# Designing a minibinder for an ABM domain-containing protein

Target, an ABM domain-containing protein: MSIEKLKPLRPLSRTDKPMSSSAAPSRFAVTPEPPYLIVTFASQRIIGEDDGYGEMAVQMGELAAKQPGYLGIESARDAEGFGITNSFWADEASIHAWKREVDHLVAQKLGRQKWYETYRVRIGRVERAYGFDAKSE

Starting binder: SSEEKYKELLEKYEDEFMEKQAELLDEQAKNEEYWDEFEKIMDKYGDKVYEPFGSEAIEEYYKEEEELMKKYFPEKFEEYSEIRDKLFELLEQQ

This is the structural model for those sequences.
Amino acid sequence: MSIEKLKPLRPLSRTDKPMSSSAAPSRFAVTPEPPYLIVTFASQRIIGEDDGYGEMAVQMGELAAKQPGYLGIESARDAEGFGITNSFWADEASIHAWKREVDHLVAQKLGRQKWYETYRVRIGRVERAYGFDAKSE
Amino acid sequence: SSEEKYKELLEKYEDEFMEKQAELLDEQAKNEEYWDEFEKIMDKYGDKVYEPFGSEAIEEYYKEEEELMKKYFPEKFEEYSEIRDKLFELLEQQ
Repeated sequence: MSIEKLKPLRPLSRTDKPMSSSAAPSRFAVTPEPPYLIVTFASQRIIGEDDGYGEMAVQMGELAAKQPGYLGIESARDAEGFGITNSFWADEASIHAWKREVDHLVAQKLGRQKWYETYRVRIGRVERAYGFDAKSE
Repeated sequence: SSEEKYKELLEKYEDEFMEKQAELLDEQAKNEEYWDEFEKIMDKYGDKVYEPFGSEAIEEYYKEEEELMKKYFPEKFEEYSEIRDKLFELLEQQ
């Protein structure tokens, strides 16, 4: 692990950032060749009254797809409200900028209302990736 | 239809927001003095910059970050802030 203190928050120029190759036709992100960053977000939803989470999650996903440095997203949530979201980013500055926008929107719309009982965020560098698609073979 | 008009306006604001955000990020990337002061803010808050929304520390951190952007990039920050507010207000209507 080689996280330089505070330096990863300085944005790369737009011409130096890796970019997603195409829109995915499935639930799987189509990421460029490594390296890039992954943010994993595991969470337990607060189950109860309709709190607008579903609508906001869709809107936030669409906005994220337009963010500088966005490379893709994959998400799933079970019936008990436990979910995992993987998002992929070009650099740490892109992640920071996105977190700030998400926090601003949540503050504006919900105040201190909670959507999650518990969550865990992990940020890593993807050094290698590979896949398989049975339909094309 | 009003649904189609809402979606057209949403796309327009999203595109403008992305443009203004990207312009502000480019200004930050090329300004060493801004970055030096920003590192001091990061050092002041340390690991607290990763705290979830709602913590007093993360709110104070965001205020200091915004004041620094206003200091170095007042016009770009105002343009970004205005379109962000319009976009987020539109998102609240859904």

All structures and binding effects described here were predicted by calculation, not measured.

## Step 1: M18F

M18F, in the binder's first helix, ranked higher than the starting design and became the incumbent. Methionine had rested against target L63, K66 and Q67; phenylalanine kept those neighbors and also reached P68. Its broad ring probably covered more of their nonpolar surface. Nearby, binder Q21 gained a hydrogen bond to target E101.

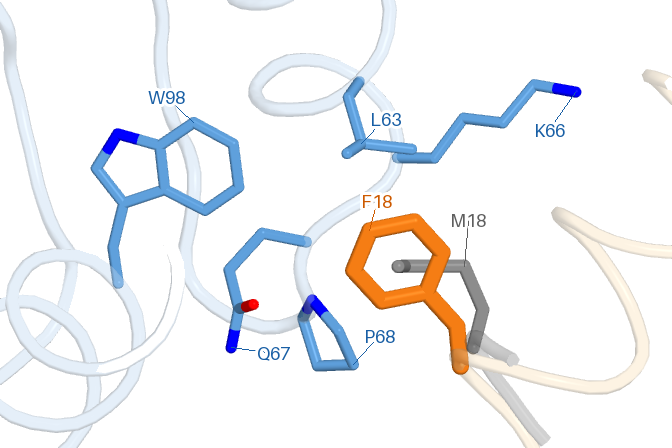
M18F, with the old side chain in gray, the new one in orange, and target L63, K66, Q67, P68 and W98 in blue. The close-ups each come from a single predicted structure, whose polar contacts are dashed; the discussion ignores those that don't recur across predictions.

## Step 2: E56P

E56P, in helix 3, left the ranking essentially unchanged and was not kept. Neither glutamate nor proline made a lasting contact with the target. Elsewhere, binder R84 lost its salt bridge to target E101 without an evident net cost.

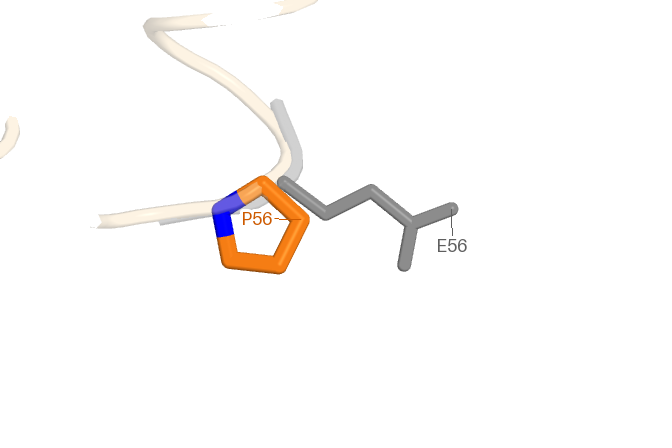
E56P, with no target residue close enough to draw.

## Step 3: Y61F, E66L and E92K

Together, Y61F, E66L and E92K were computed to be favorable, and all were carried forward. In helix 3, F61 stayed against target H96 without tyrosine's hydrogen bond, while binder E65 gained one to that histidine. L66 only grazed target R100. In helix 4, position 92 moved from target K109 to Q108. No single mutation could be credited.

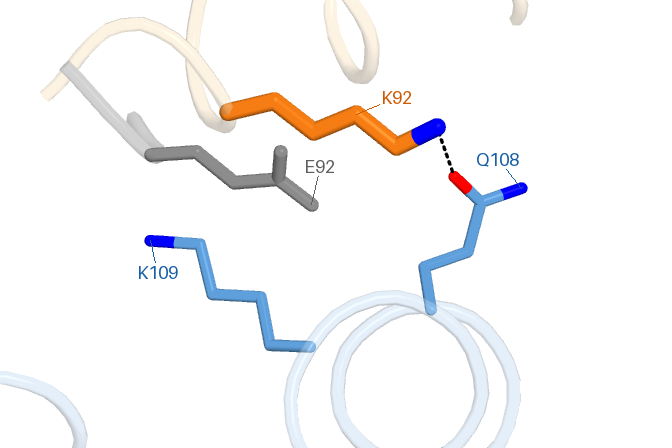
E92K beside target Q108 and K109.

## Step 4: L91Y

The calculation favored L91Y, in helix 4, and it joined the incumbent. Leucine had touched target L105, whereas tyrosine spanned both L105 and L63, suggesting that a larger side chain suited this hydrophobic patch. Binder Q21 also regained its hydrogen bond to target E101, lost in step 3.

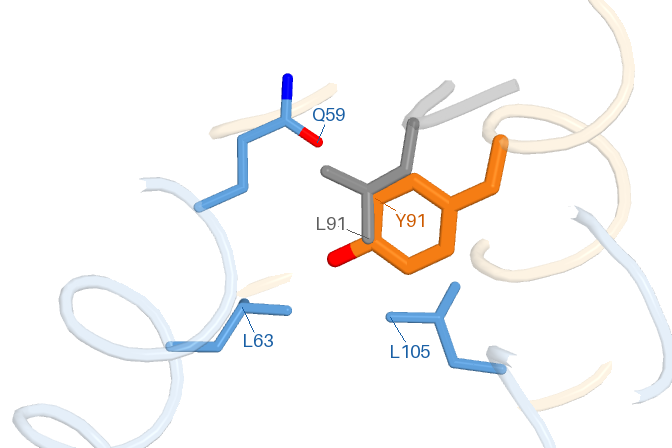
L91Y with target Q59, L63 and L105.

## Step 5: A29V, F38E and L66Y

The combination of A29V, F38E and L66Y ranked far lower and was discarded. V29 brushed target A93, and Y66 lay against target R100 and H104, hydrogen-bonding to the latter. In helix 2, however, E38 retained little of phenylalanine's contact with target H96. Trading that ring for a charge may have outweighed the gains, although the mutations were not separated.

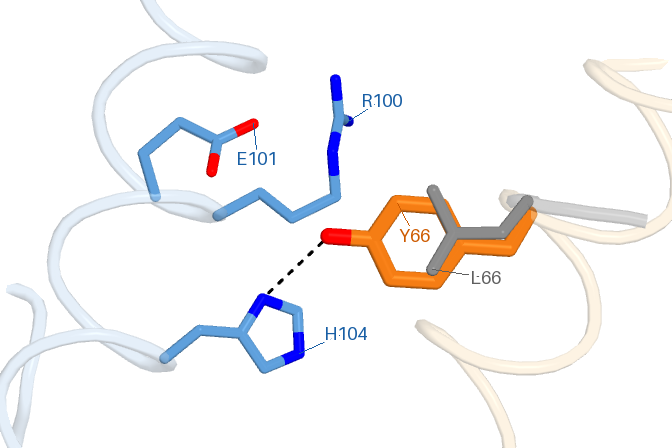
L66Y near target R100, E101 and H104.

## Step 6: R84Y

R84Y, in helix 4, was strongly disfavored, so the incumbent stood. Despite sitting near the like charge of target R100, arginine had formed a salt bridge with target E101 and leaned against H104. With tyrosine, no reliable binding arrangement was predicted. The site apparently suited arginine's positive charge and flexible reach.

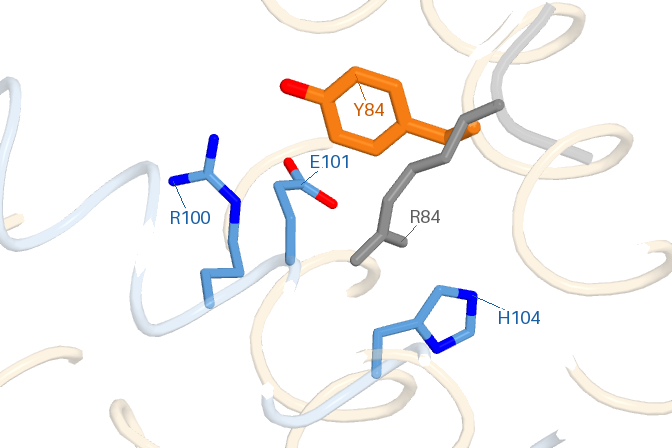
R84Y laid onto the earlier design's pose, with target R100, E101 and H104.

## Step 7: Q21R

Q21R, in helix 1, ranked far lower and was dropped. Glutamine had hydrogen-bonded to target Q67 and E101; arginine kept only the Q67 bond. The binder shifted, losing the salt bridge from its D15 to target K66 and the contacts of its F18 and A22 with target P68. Arginine may have been too long to fit without displacing the helix.

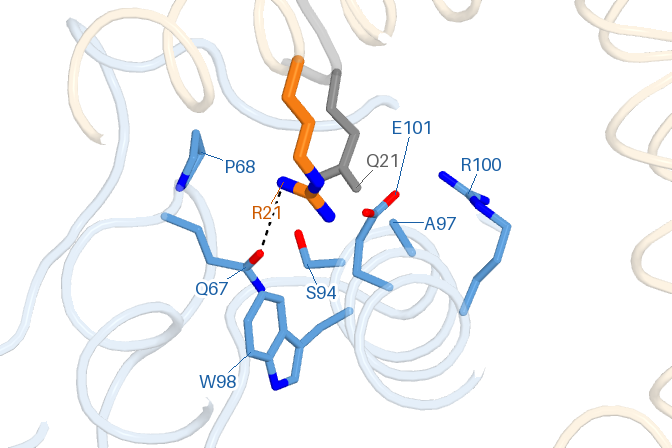
Q21R among target residues including Q67, P68, R100 and E101.

## Step 8: I58D

I58D, in helix 3, was computed to be highly unfavorable and was not retained. Isoleucine had only skimmed target K99 and D103. Aspartate formed a salt bridge with K99, but binder Y62 lost its hydrogen bond to that lysine. Competition for K99, repulsion from D103 or the cost of stripping water from a charge could each have offset the new bridge.

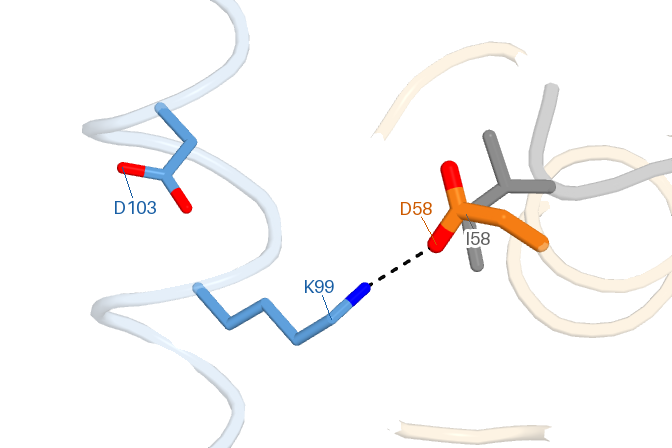
I58D beside target K99 and D103.

## Step 9: F88V, Y91F and K92Y

With F88V, Y91F and K92Y in helix 4, the design ranked about level with the incumbent, which stayed. V88 kept target H104 but lost L105. F91 left target L63 and touched M56, Q59, M60, L105 and K109, while Y92 hydrogen-bonded to the backbone of target Q108 and K109. Gains and losses may have cancelled.

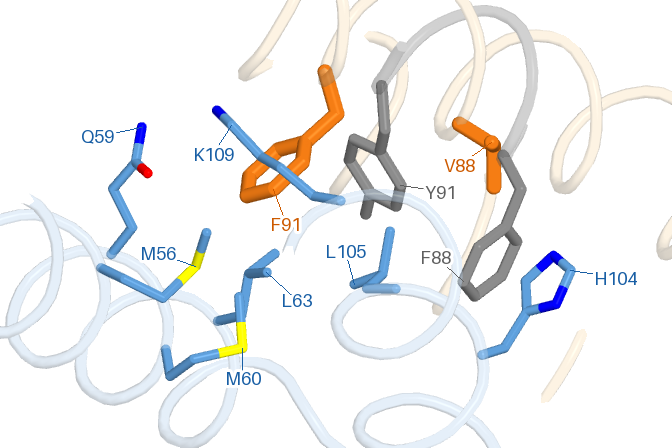
Y91F and F88V with target M56, Q59, M60, L63, H104, L105 and K109.

## Step 10: L25S, W35Y and F88Q

The calculation disfavored the set L25S, W35Y and F88Q, and none was kept. Position 25 exchanged target A97 for P68, and position 35, in helix 2, held target P8 but lost A93. Q88 hydrogen-bonded to the backbone of target H104 but no longer reached L105. Each mutation reduced nonpolar surface, a plausible shared cause.

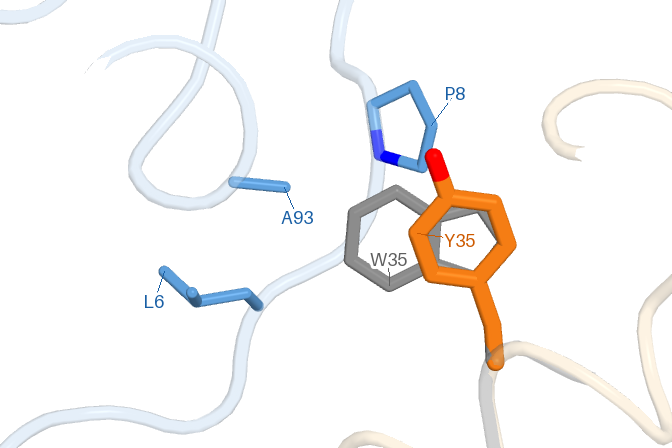
W35Y with target L6, P8 and A93, the old binder laid onto the new pose.

## Step 11: R84V

R84V ranked far below the incumbent and was rejected. The binder could not be placed reliably on the target. Short, uncharged valine had no way to reproduce arginine's salt bridge to target E101. Since that bridge had lapsed harmlessly in step 2, arginine's length and contact with target H104 probably mattered too.

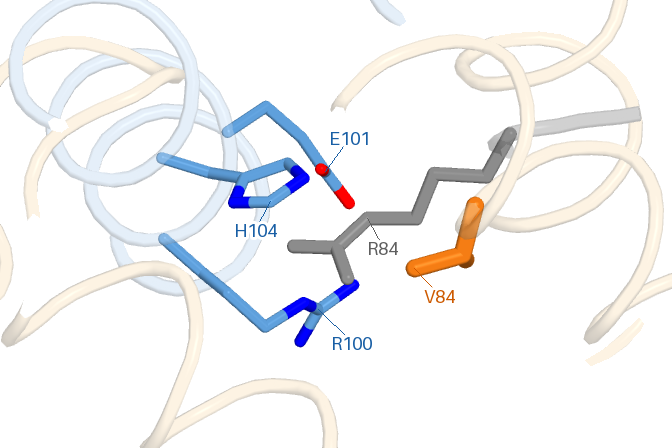
R84V overlaid on the earlier design's pose, near target R100, E101 and H104.

## Step 12: L25I and R84V

Pairing L25I with R84V was computed to be very unfavorable, leaving the incumbent in place. Binder L25 had touched target A97, but no dependable complex emerged to show what isoleucine did. R84V alone had produced the same result, so this step revealed little about position 25.

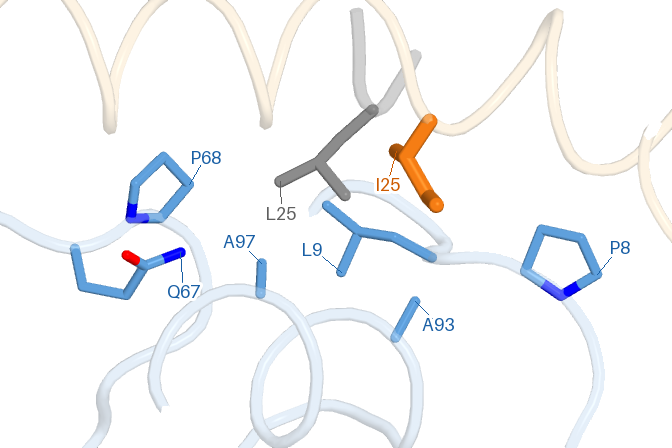
L25I laid onto the earlier design's pose, with target residues including P68, A93 and A97.

## Step 13: Q21D and M42Y

Q21D with M42Y ranked much lower and was set aside. D21 made a salt bridge to target R100 in place of glutamine's hydrogen bonds to Q67 and E101. In helix 2, position 42 left target K5 for K7 and P8 and hydrogen-bonded to the L6 backbone. Together with step 7, this suggested that glutamine's length and neutral amide fitted position 21, though M42Y may have contributed.

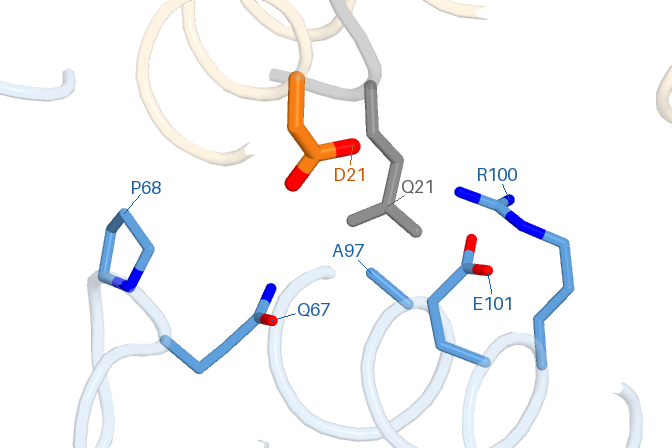
Q21D with target Q67, P68, A97, R100 and E101.

## Step 14: F18Y, A29F and W35F

F18Y, A29F and W35F were strongly disfavored as a group and were not adopted. Binder F18 had covered target L63 and K66 through P68, binder W35 had met target P8 and A93, and binder A29 had lacked a stable partner. The variant's placement was too uncertain for contacts to explain the decline.

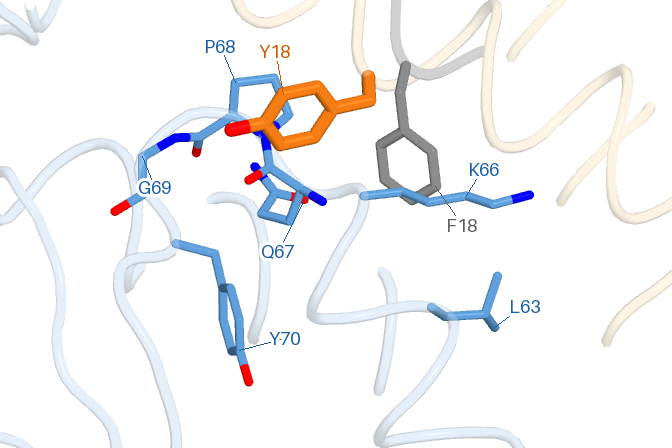
F18Y overlaid on the earlier design's pose, with target residues including L63, K66, Q67 and P68.

## Step 15: E23A and E56P

E23A with E56P ranked higher and became the incumbent. Position 23, in helix 1, had no lasting target contact before or after. Unlike in step 2, P56 now rested against target R112, and binder P52, in the preceding loop, reached target Q113. Proline restricts the backbone and may have steadied that loop, but this step alone could not divide the credit.

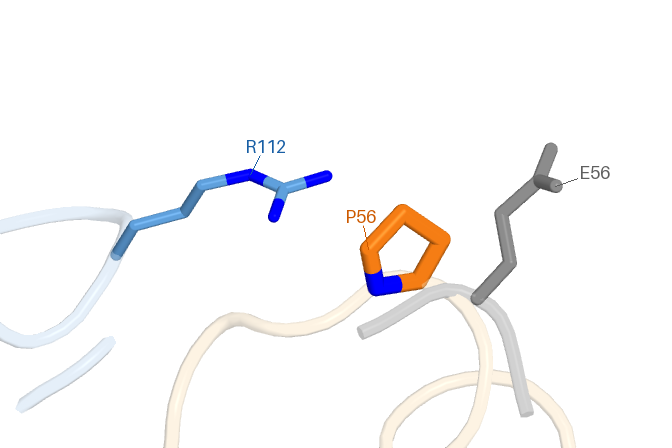
E56P beside target R112.

## Step 16: F38A, L66E and F88W

The calculation heavily disfavored F38A, L66E and F88W together, and the incumbent remained. A38 lost target H96 and scarcely reached I3. W88 kept target H104 and Q108 but lost L105 and a backbone hydrogen bond to Q108. A new salt bridge from E66 to target R100 apparently could not make up for the poorer packing.

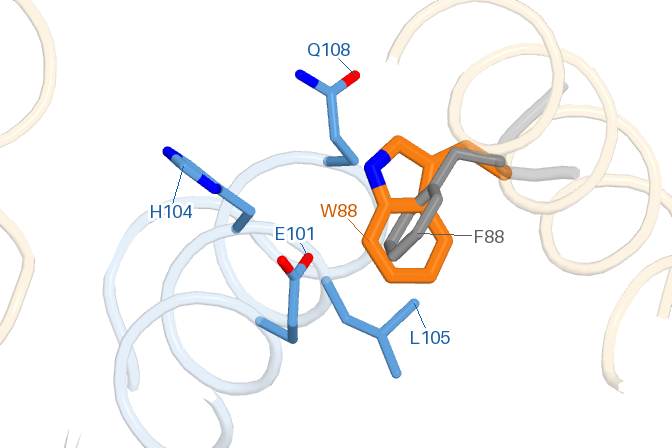
F88W with target E101, H104, L105 and Q108.

## Step 17: Y50F, F53I and E65R

The variant carrying Y50F, F53I and E65R ranked far lower and was discarded. It yielded no trustworthy model of the complex. In the binder's loop, Y50 had touched target M1, and F53 had nestled among target D103, V106, A107, L110, R112, Q113 and W115. Binder E65 had bonded with target H96 and R100. Underfilling the F53 pocket and placing a positive charge beside R100 were both plausible causes.

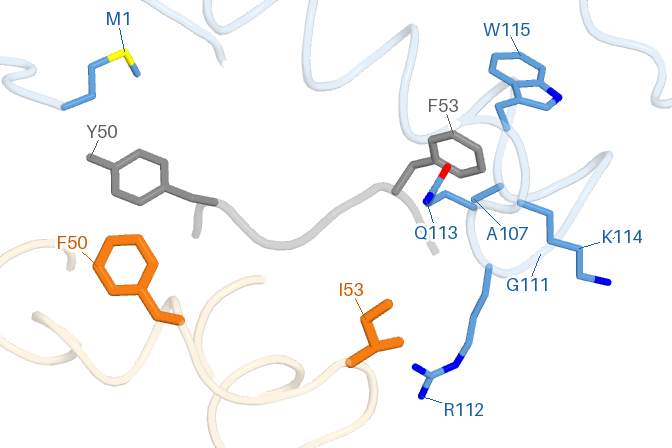
F53I and Y50F laid onto the earlier design's pose, with target residues including M1, A107, Q113 and W115.

## Step 18: P56E

The reversion P56E was computed to be unfavorable, so proline stayed. Glutamate lost the contact with target R112, and binder Y50 and P52 parted from target M1 and Q113, respectively. Because binder A23 remained, this isolated a benefit of proline in this background, although it had been neutral in step 2.

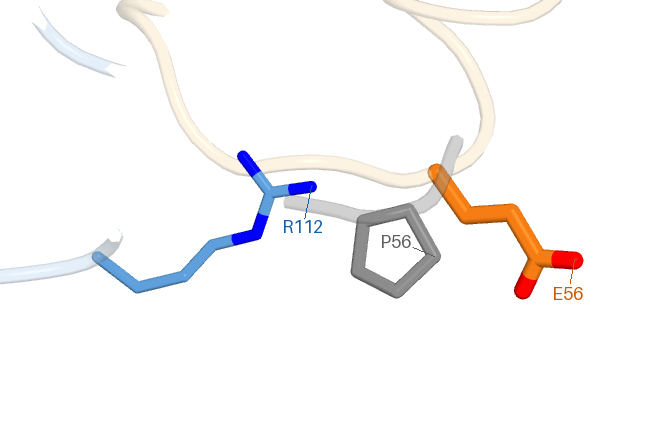
P56E near target R112.

## Step 19: A22L and F88H

A22L with F88H ranked far lower and was not kept. In helix 1, L22 added target L12 and R14 to alanine's contact with P68. H88, however, lost target L105 and only brushed H104 and Q108, and the binder's loop lost contacts with target L110 and Q113. The smaller, more polar ring may have been responsible, but neither mutation was tested alone.

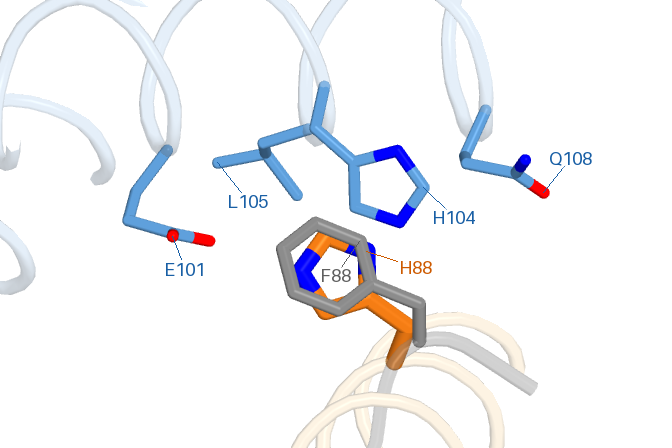
F88H with target E101, H104, L105 and Q108.

## The final design and what the predictions favor

The best design was the incumbent from step 15. It carried M18F, E23A, E56P, Y61F, E66L, L91Y and E92K, and ranked far higher than the start, with a confidently predicted interface.

Final binder: SSEEKYKELLEKYEDEFFEKQAALLDEQAKNEEYWDEFEKIMDKYGDKVYEPFGSPAIEEFYKEELELMKKYFPEKFEEYSEIRDKLFELYKQQ

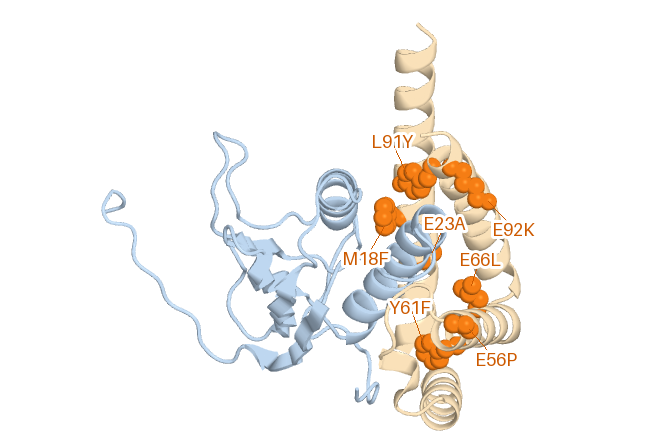
The final complex, with the target in pale blue, the binder in pale orange and side chains that differ from the start as orange spheres.

The predictions favored aromatic side chains over the target's nonpolar patches. The clearest cases were binder F18, against target L63 and P68, and binder Y91, across target L63 and L105. Phenylalanine also appeared to suit binder position 38 at target H96, position 53 in the pocket around target A107 and W115, and position 88 at target H104 and L105, though these were only changed in combinations.

Around target R100 and E101, the preference was for well-fitted polar groups: a neutral amide at binder position 21, arginine at 84 and, less certainly, an acid at 65. Proline at binder position 56 was favored in the later background, where it met target R112.

The predictions argued against replacing binder R84, putting a charge at position 21 or aspartate at 58, and giving up the ring at 38. They also disfavored variants that gained a salt bridge while losing established packing or hydrogen bonds.